A methionine on a helix of bacterioferritin, an iron-storage protein, marks the middle of this binding site. Leucines and an isoleucine lie beside it, with histidines and acidic side chains around the edges. The binder is a helical miniprotein of 87 residues.

Target sequence: MKGYEDLINVLNSILADELNAINQYLVHSEMCENWGYAQLYLAIHGQAMDEMHHSDWLMERNNFIERAPKVSKLIPVTTLKSIAEIIAEDIDVNINAVNSYNNTIKLANEIYDQVTDELLAIIAKTDEDYEAWNQIQSSQLKQINKENYMMNQALN

Starting binder: MEDLKELLEILERVKELVLRLADEEDKKIIEESFKKIKEFVENDKLEELVEYVEKELKSPVSENEVIRFFFRLVLSEVKNVLRERRK

This is the structural model for those sequences.
């Protein structure tokens, strides 16, 4: 019972982080859309929608949110930033999420909650894939002409 | 029809998710807005729903971060359905 309560507390913390990540990705995708960078918009918006579905899965699977206190306030997302800063911030979110899911998987394992373990592993893999994508964008911004990178991101 | 039922189910879960972030005054605003959103979806008025949500995002009610987050999520899901319909 005590190990299960610890898992619930960590899952509630993860859900709060997911909601903040969703908000960040939505704002960042909107900025890219307003700048006319359709490919960046599509990719980042897709991340936001996947995180929303992950949050829904977590709520439905464990029903832990109904037992937990109200989640803390959303962190405001600033909009005076460059595309390079957007990518760097999203990489940080990806890395932190993967670490949190991996630590939570250890807790699920300790109490033999195999279904939660498997759900979290799927979500963590998705976040690892998004990190890899963001790292590629960061590398391309550093290695190729910025104008050529941005032109490719504006292509339909 | 099936996309409208699926959309409404998703939007109900969006509402439930955001209500956990909301204080009592924000909950009232979200519930009132959701009644209008549901009516738009049930009558297949998705383009009008987009206009409604975009107006709310520019209004003072969306200066509240939780309420703005709610409307952004709704807008995203409705636009997805409209985009899929264009294919």
């Amino acid at each position: 019972m005590k190990g299960y309560e610890d898992l619930i507390n960590v899952l509630n913390s993860i859900l709060a982080d997911e909601l903040n990540a969703i908000n960040q990705y939505l704002v960042h995708s909107e900025m890219c859309e307003n700048w006319g960078y359709a490919q960046l918009y599509l990719a980042i918006h897709g991340q936001a929608m996947d995180e929303m579905h992950h949050s829904d899965w977590l709520m439905e699977r464990n029903n832990f949110i109904e037992r937990a206190p109200k989640v803390s306030k959303l962190i405001p997302v600033t909009t005076l930033k460059s595309i390079a800063e957007i990518i760097a911030e999203d990489i940080d979110v990806n890395i932190n999420a993967v670490n949190s899911y991996n630590n939570t998987i250890k807790l699920a394992n300790e109490i033999y909650d195999q279904v939660t373990d498997e759900l979290l592993a799927i979500i963590a893999k998705t976040d690892e894939d998004y990190e890899a994508w963001n790292q590629i964008q960061s590398s391309q911004l550093k290695q190729i002409n910025k104008e050529n990178y941005m032109m490719n991101q504006a292509l339909n | 029809m099936e996309d409208l039922k699926e959309l409404l189910e998703i939007l109900e879960r969006v509402k439930e998710l955001v209500l956990r972030l909301a204080d009592e005054e924000d909950k009232k605003i979200i519930e009132e807005s959701f009644k209008k959103i549901k009516e738009f979806v049930e009558n297949d008025k998705l383009e009008e729903l987009v206009e409604y949500v975009e107006k709310e995002l520019k209004s003072p009610v969306s200066e509240n971060e939780v309420i703005r987050f709610f409307f952004r999520l709704v807008l995203s899901e409705v636009k997805n359905v409209l985009r899929e319909r264009r294919k």

Every structure and outcome here reflects how a predictive model sees the interface, and none was measured in a lab.

On the binder's helix 1, V14 rests on that methionine, target M52. Binder L17 lies against target L19, S55 and M59, binder L21 meets target L19 and V71, and binder R13 forms salt bridges with target D56 and E60. On helix 4, F69 covers target L19, I22, N23 and L74, binder L73 touches target L26 and M52, and binder R72 pairs with target E30. Substitutions always refer to the binder, and the starting design is the first lead.

## Trial 1: Along helix 4

F69→N + L73→S + E77→D is predicted to diminish binding sharply. The variant has no reliable placement on the target, so its contacts are unknown. Binder F69 and L73 both cover hydrophobic surface, which smaller, polar side chains probably cannot bury as well.

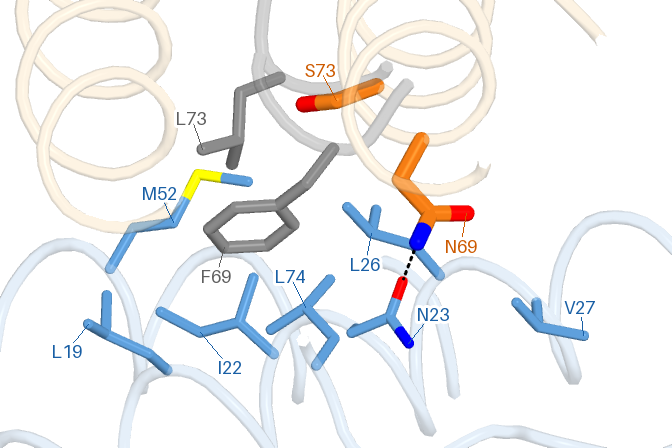
F69→N and L73→S near target L19, I22, L26 and M52, with old side chains in gray, new ones in orange and target residues in blue. Dashes in these pictures mark polar contacts in a single prediction; some don't hold up in repeat predictions, and the text doesn't count them.

## Trial 2: The end of helix 1 and position 72

With R20→Q + L21→F + D23→R + R72→Q, predicted affinity falls steeply, and no convincing complex forms. Glutamine cannot keep binder R72's salt bridge to target E30. Phenylalanine may also crowd target L19 and V71, while the new arginine puts positive charge near target K70.

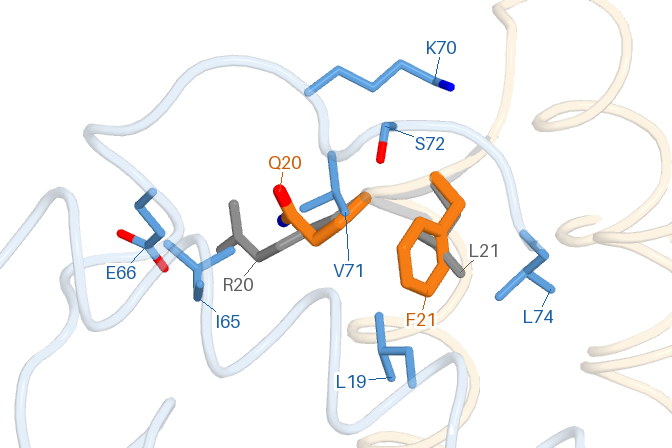
L21→F and R20→Q laid onto the earlier pose, near target L19, K70 and V71.

## Trial 3: Positions 23, 69 and 83

The modelled interface deteriorates badly under D23→Y + F69→L + R83→H, leaving the binder's position uncertain. Binder D23 and R83 only graze the target, so suspicion falls on position 69. Leucine is hydrophobic too, but lacks the broad face of a ring.

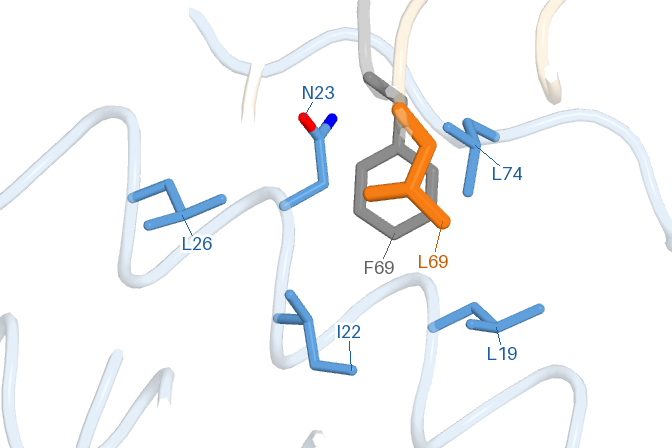
F69→L among target L19, I22, N23 and L74.

## Trial 4: Positions 17, 20 and 69

L17→M + R20→A + F69→Y is predicted to be harmless but no help, so the starting design remains the lead. The binder docks differently: M17 moves to target I22, A20 to target L26, and Y69 lies against target I22, M52, S55 and D56, hydrogen-bonding to S55. A ring with a hydroxyl seems tolerable here, though in a different setting.

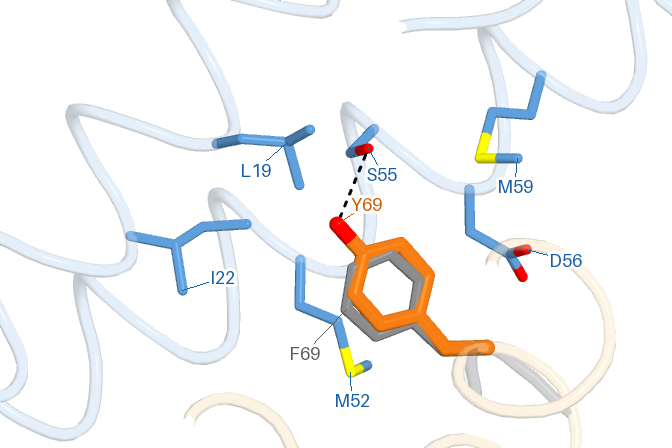
F69→Y near target I22, M52, S55 and D56, with the old binder laid onto the new pose.

## Trial 5: Positions 13, 66, 68 and 87

R13→M + V66→T + R68→K + K87→Q is predicted to boost binding, and the variant becomes the current lead. Position 13 gives up its salt bridges to target D56 and E60, and its methionine settles against target M52 and D56. The added nonpolar contact plausibly explains the gain, since the other three positions have little or no contact with the target, but its effect is not isolated.

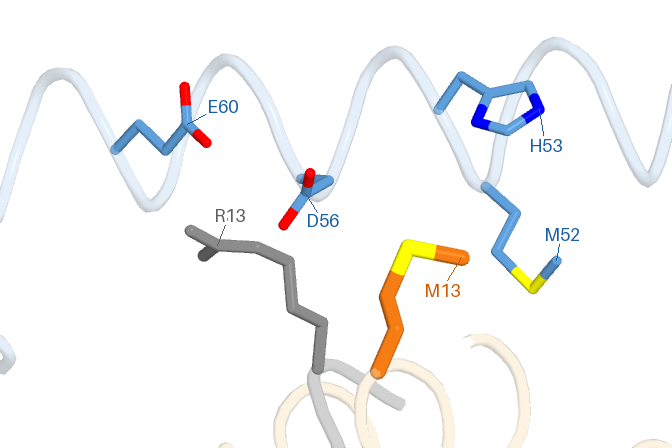
R13→M beside target M52, H53, D56 and E60.

## Trial 6: Positions 20, 65 and 69

The modelled interaction gets much weaker with R20→P + E65→D + F69→I, and no dependable pose emerges. In the current lead, binder R20 shares a backbone hydrogen bond with target V71. Proline may distort that stretch of helix 1, while isoleucine removes the ring that covers target I22, N23 and L74.

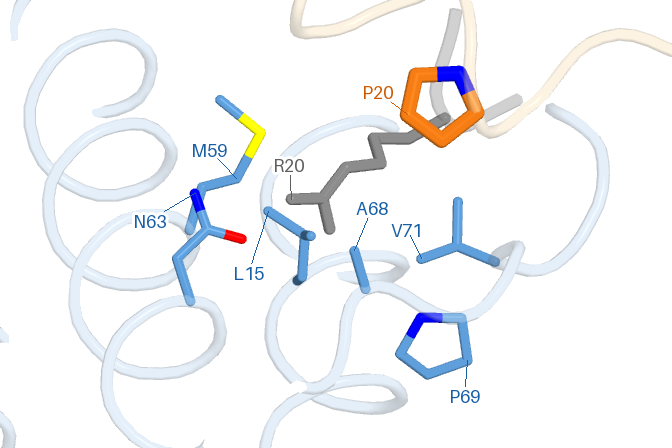
R20→P laid onto the earlier pose, near target M59, A68 and V71.

## Trial 7: The face of helix 1 and position 69

M13→Q + L17→A + L21→I + F69→I is predicted to be very harmful. The variant cannot be placed with confidence. All four original side chains press against the target, across a surface that includes its L19, I22, M52 and M59. Shrinking them, reshaping them or making them polar probably strips away too much hydrophobic contact.

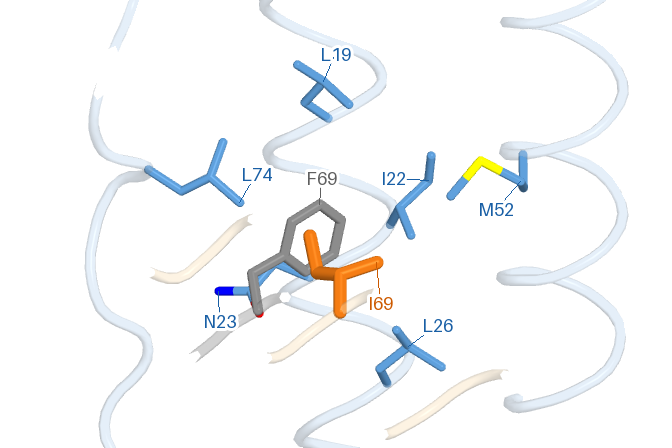
F69→I near target L19, I22, N23 and L74.

## Trial 8: Position 10 and helix 4

Under I10→V + R72→E + E77→A + N80→P, predicted affinity falls a long way, with no trustworthy complex to inspect. Proline lacks the backbone NH that a helix relies on and may disrupt helix 4. Glutamate at 72, where arginine leans on target V27, could also be repelled by nearby target E30.

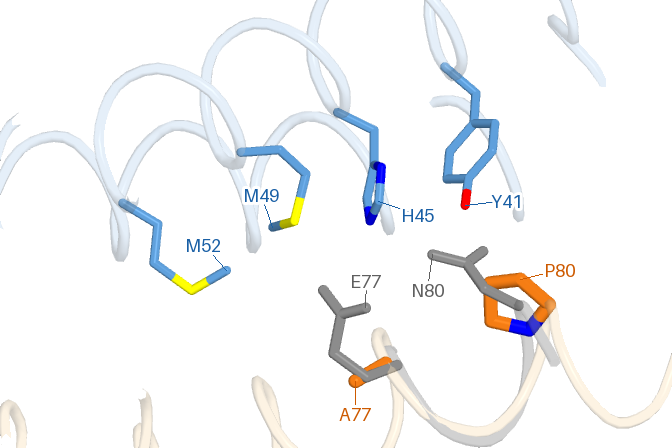
N80→P and E77→A laid onto the earlier pose, facing target Y41, H45, M49 and M52.

## Trial 9: Helix 3 and the loops

E47→D + N64→Y + Q87→K is predicted to diminish binding. None of these positions holds a lasting contact with the target before or after, so the contacts do not explain the loss.

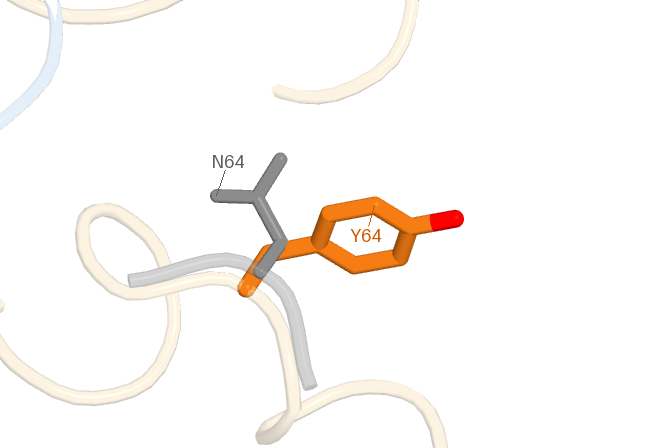
N64→Y, with no target residue close enough to draw.

## Trial 10: Positions 13, 17 and 80

With M13→E + L17→F + N80→H, the modelled interface improves, and all three substitutions carry forward. Binder F17 keeps the leucine's partners, target L19, S55 and M59, and extends to target I22, M52 and D56. Its larger ring seems well suited to spanning the two target helices. Binder E13 hydrogen-bonds to target H53, while binder H80 hydrogen-bonds to target Y41 and rests against target H45.

The pose also shifts, giving binder R20 a salt bridge to target D56 and parting binder F69 from target N23. With so much changing, no single substitution can take the credit.

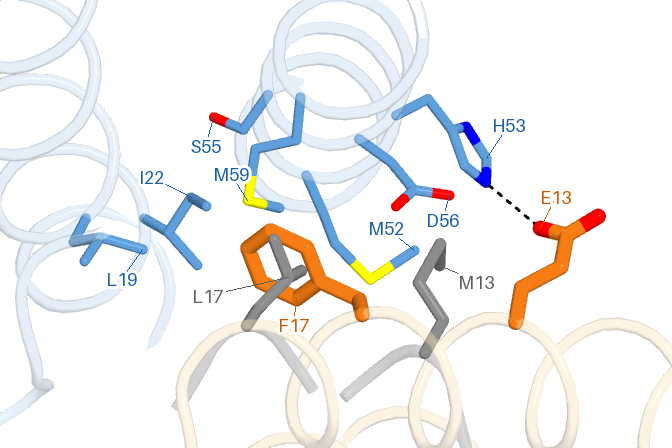
L17→F and M13→E against target L19, I22, M52, H53 and M59.

## Trial 11: Positions 4, 65 and 83

Predicted affinity rises with L4→I + E65→N + R83→V, making this the current lead. Binder N65 stays against target S72 and adds a hydrogen bond to its backbone, a job that suits an amide. Binder V83 trades a salt bridge to target E33 for nonpolar contact with target L42, while still touching target Y41. Either change may outweigh the hydrogen bonds lost from binder E77 and H80 to target H45 and Y41. Binder I4 makes no regular contact with the target.

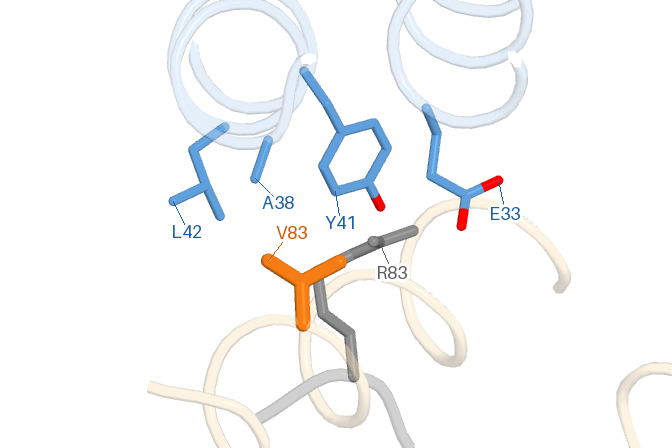
R83→V near target E33, A38, Y41 and L42.

## Trial 12: Helix 3 and position 72

The modelled interaction gets weaker with E56→M + L57→K + R72→A. In the current lead, binder R72 hydrogen-bonds to target N23 and lies along target V27, whereas alanine only brushes target L26. That lost reach is a likely cause, although the helix 3 substitutions, which make no lasting target contact, could affect the binder's fold.

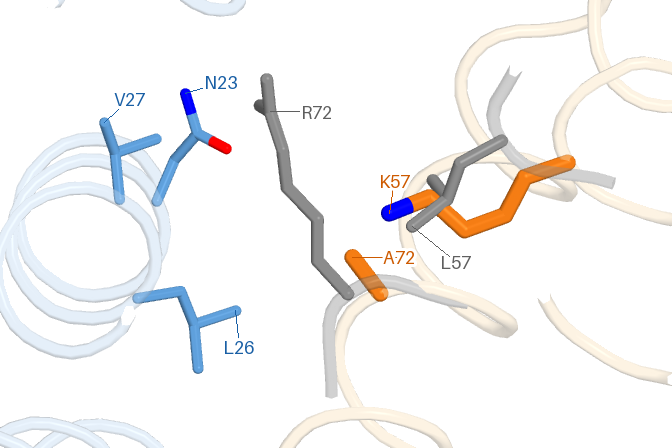
R72→A and L57→K, shown with target N23, L26 and V27.

## Trial 13: The loops and position 72

D23→N + N64→D + R72→A is predicted to be harmful. Alanine again gives up target N23 and V27, and binder K79 loses its salt bridge to target E33. The loop positions hardly engage the target. Two setbacks sharing R72→A strengthen the case for arginine, though neither tests it alone.

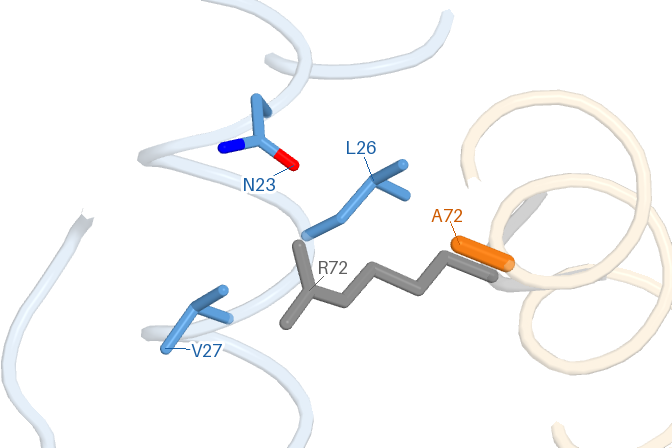
R72→A opposite target N23, L26 and V27.

## Trial 14: Positions 10, 22, 23 and 65

I10→A + A22→S + D23→N + N65→R leaves predicted affinity about level, and the current lead stays. The binder adopts a different pose, with position 65 leaving target S72 to lie against target H53. The tie therefore says little about how arginine would fit the original spot.

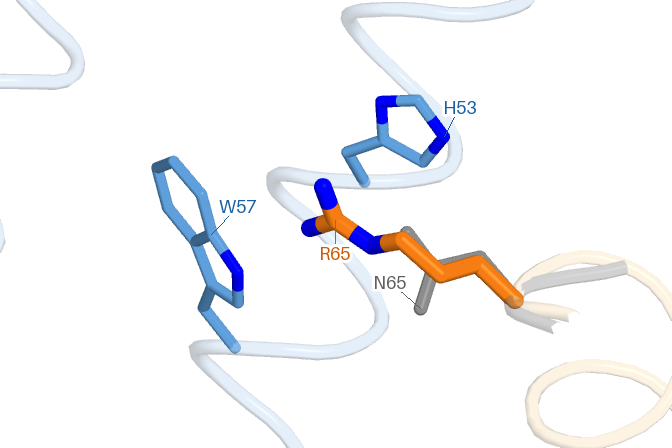
N65→R near target H53 and W57, with the old binder laid onto the new pose.

## Trial 15: Positions 20, 69 and 72

With R20→F + F69→I + R72→I, the modelled interface deteriorates severely. Binder F20 touches target M59 and P69 but cannot replace the salt bridges to target D56 and E60. Binder I69 retains only target L74, and binder I72 meets target L26 but loses the hydrogen bond to target N23. Hydrophobic side chains alone seem a poor replacement for matching charge and shape.

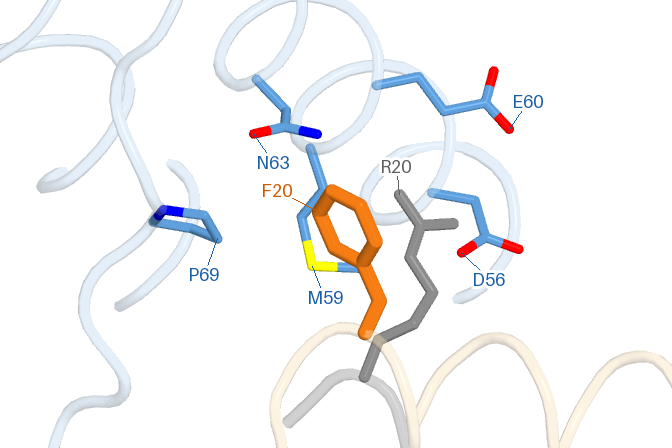
R20→F beside target D56, M59, E60 and P69.

## Trial 16: The middle of helix 1

E13→W + V14→I + F17→A is predicted to diminish binding greatly. Of the broad patch that binder F17 covers, alanine only skims target M59. Binder W13 lies on target M52, H53 and D56 without the glutamate's hydrogen bond, and binder I14 nearly loses target M52. The missing ring at 17 is probably the main cost, and the tryptophan nearby does not make up for it.

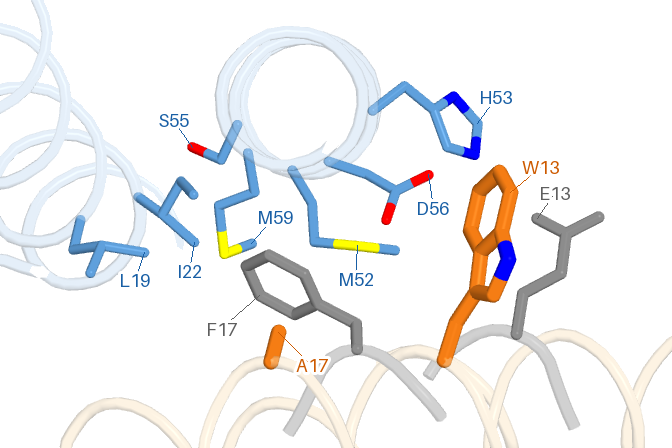
F17→A and E13→W near target L19, I22, M52, H53 and M59.

## What this target wants

The best design is the one from trial 11, with a confidently modelled interface and predicted binding far better than at the start. It carries L4→I + R13→E + L17→F + E65→N + V66→T + R68→K + N80→H + R83→V + K87→Q.

Final binder: MEDIKELLEILEEVKEFVLRLADEEDKKIIEESFKKIKEFVENDKLEELVEYVEKELKSPVSENNTIKFFFRLVLSEVKHVLVERRQ

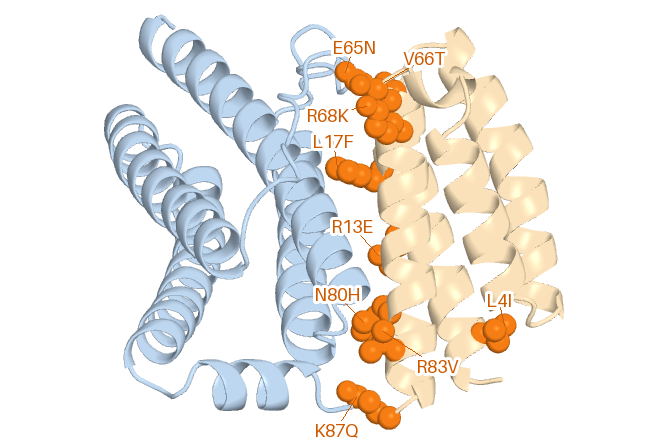
The whole final complex, with the target in pale blue, the binder in pale orange and side chains that differ from the start as orange spheres.

The predictions favor a hydrophobic center built on two aromatic rings. Binder F17 spans the patch around target L19, I22, M52 and M59, and binder F69 covers target I22, N23 and L74. The binder's aliphatic V14, L21 and L73 fill in around them, while its H80 and V83 extend the interface to target Y41, H45 and L42.

Around that center, they favor polar side chains with specific partners. Binder R20 pairs with target D56 and E60, and binder K79 and R86 serve the acidic patch at target E30 and E33. Hydrogen bonds link binder E13, N65, R72 and S76 to target H53, the S72 backbone, N23 and H45, respectively. Not every salt bridge is needed, since those from binder positions 13 and 83 disappear in variants with better predicted binding.

Because the substitutions come in groups, each preference is an inference. With that caution, the predictions argue against alanine at binder position 17, a nonaromatic residue at 69, the loss of arginine at 72, and proline in either helix that faces the target.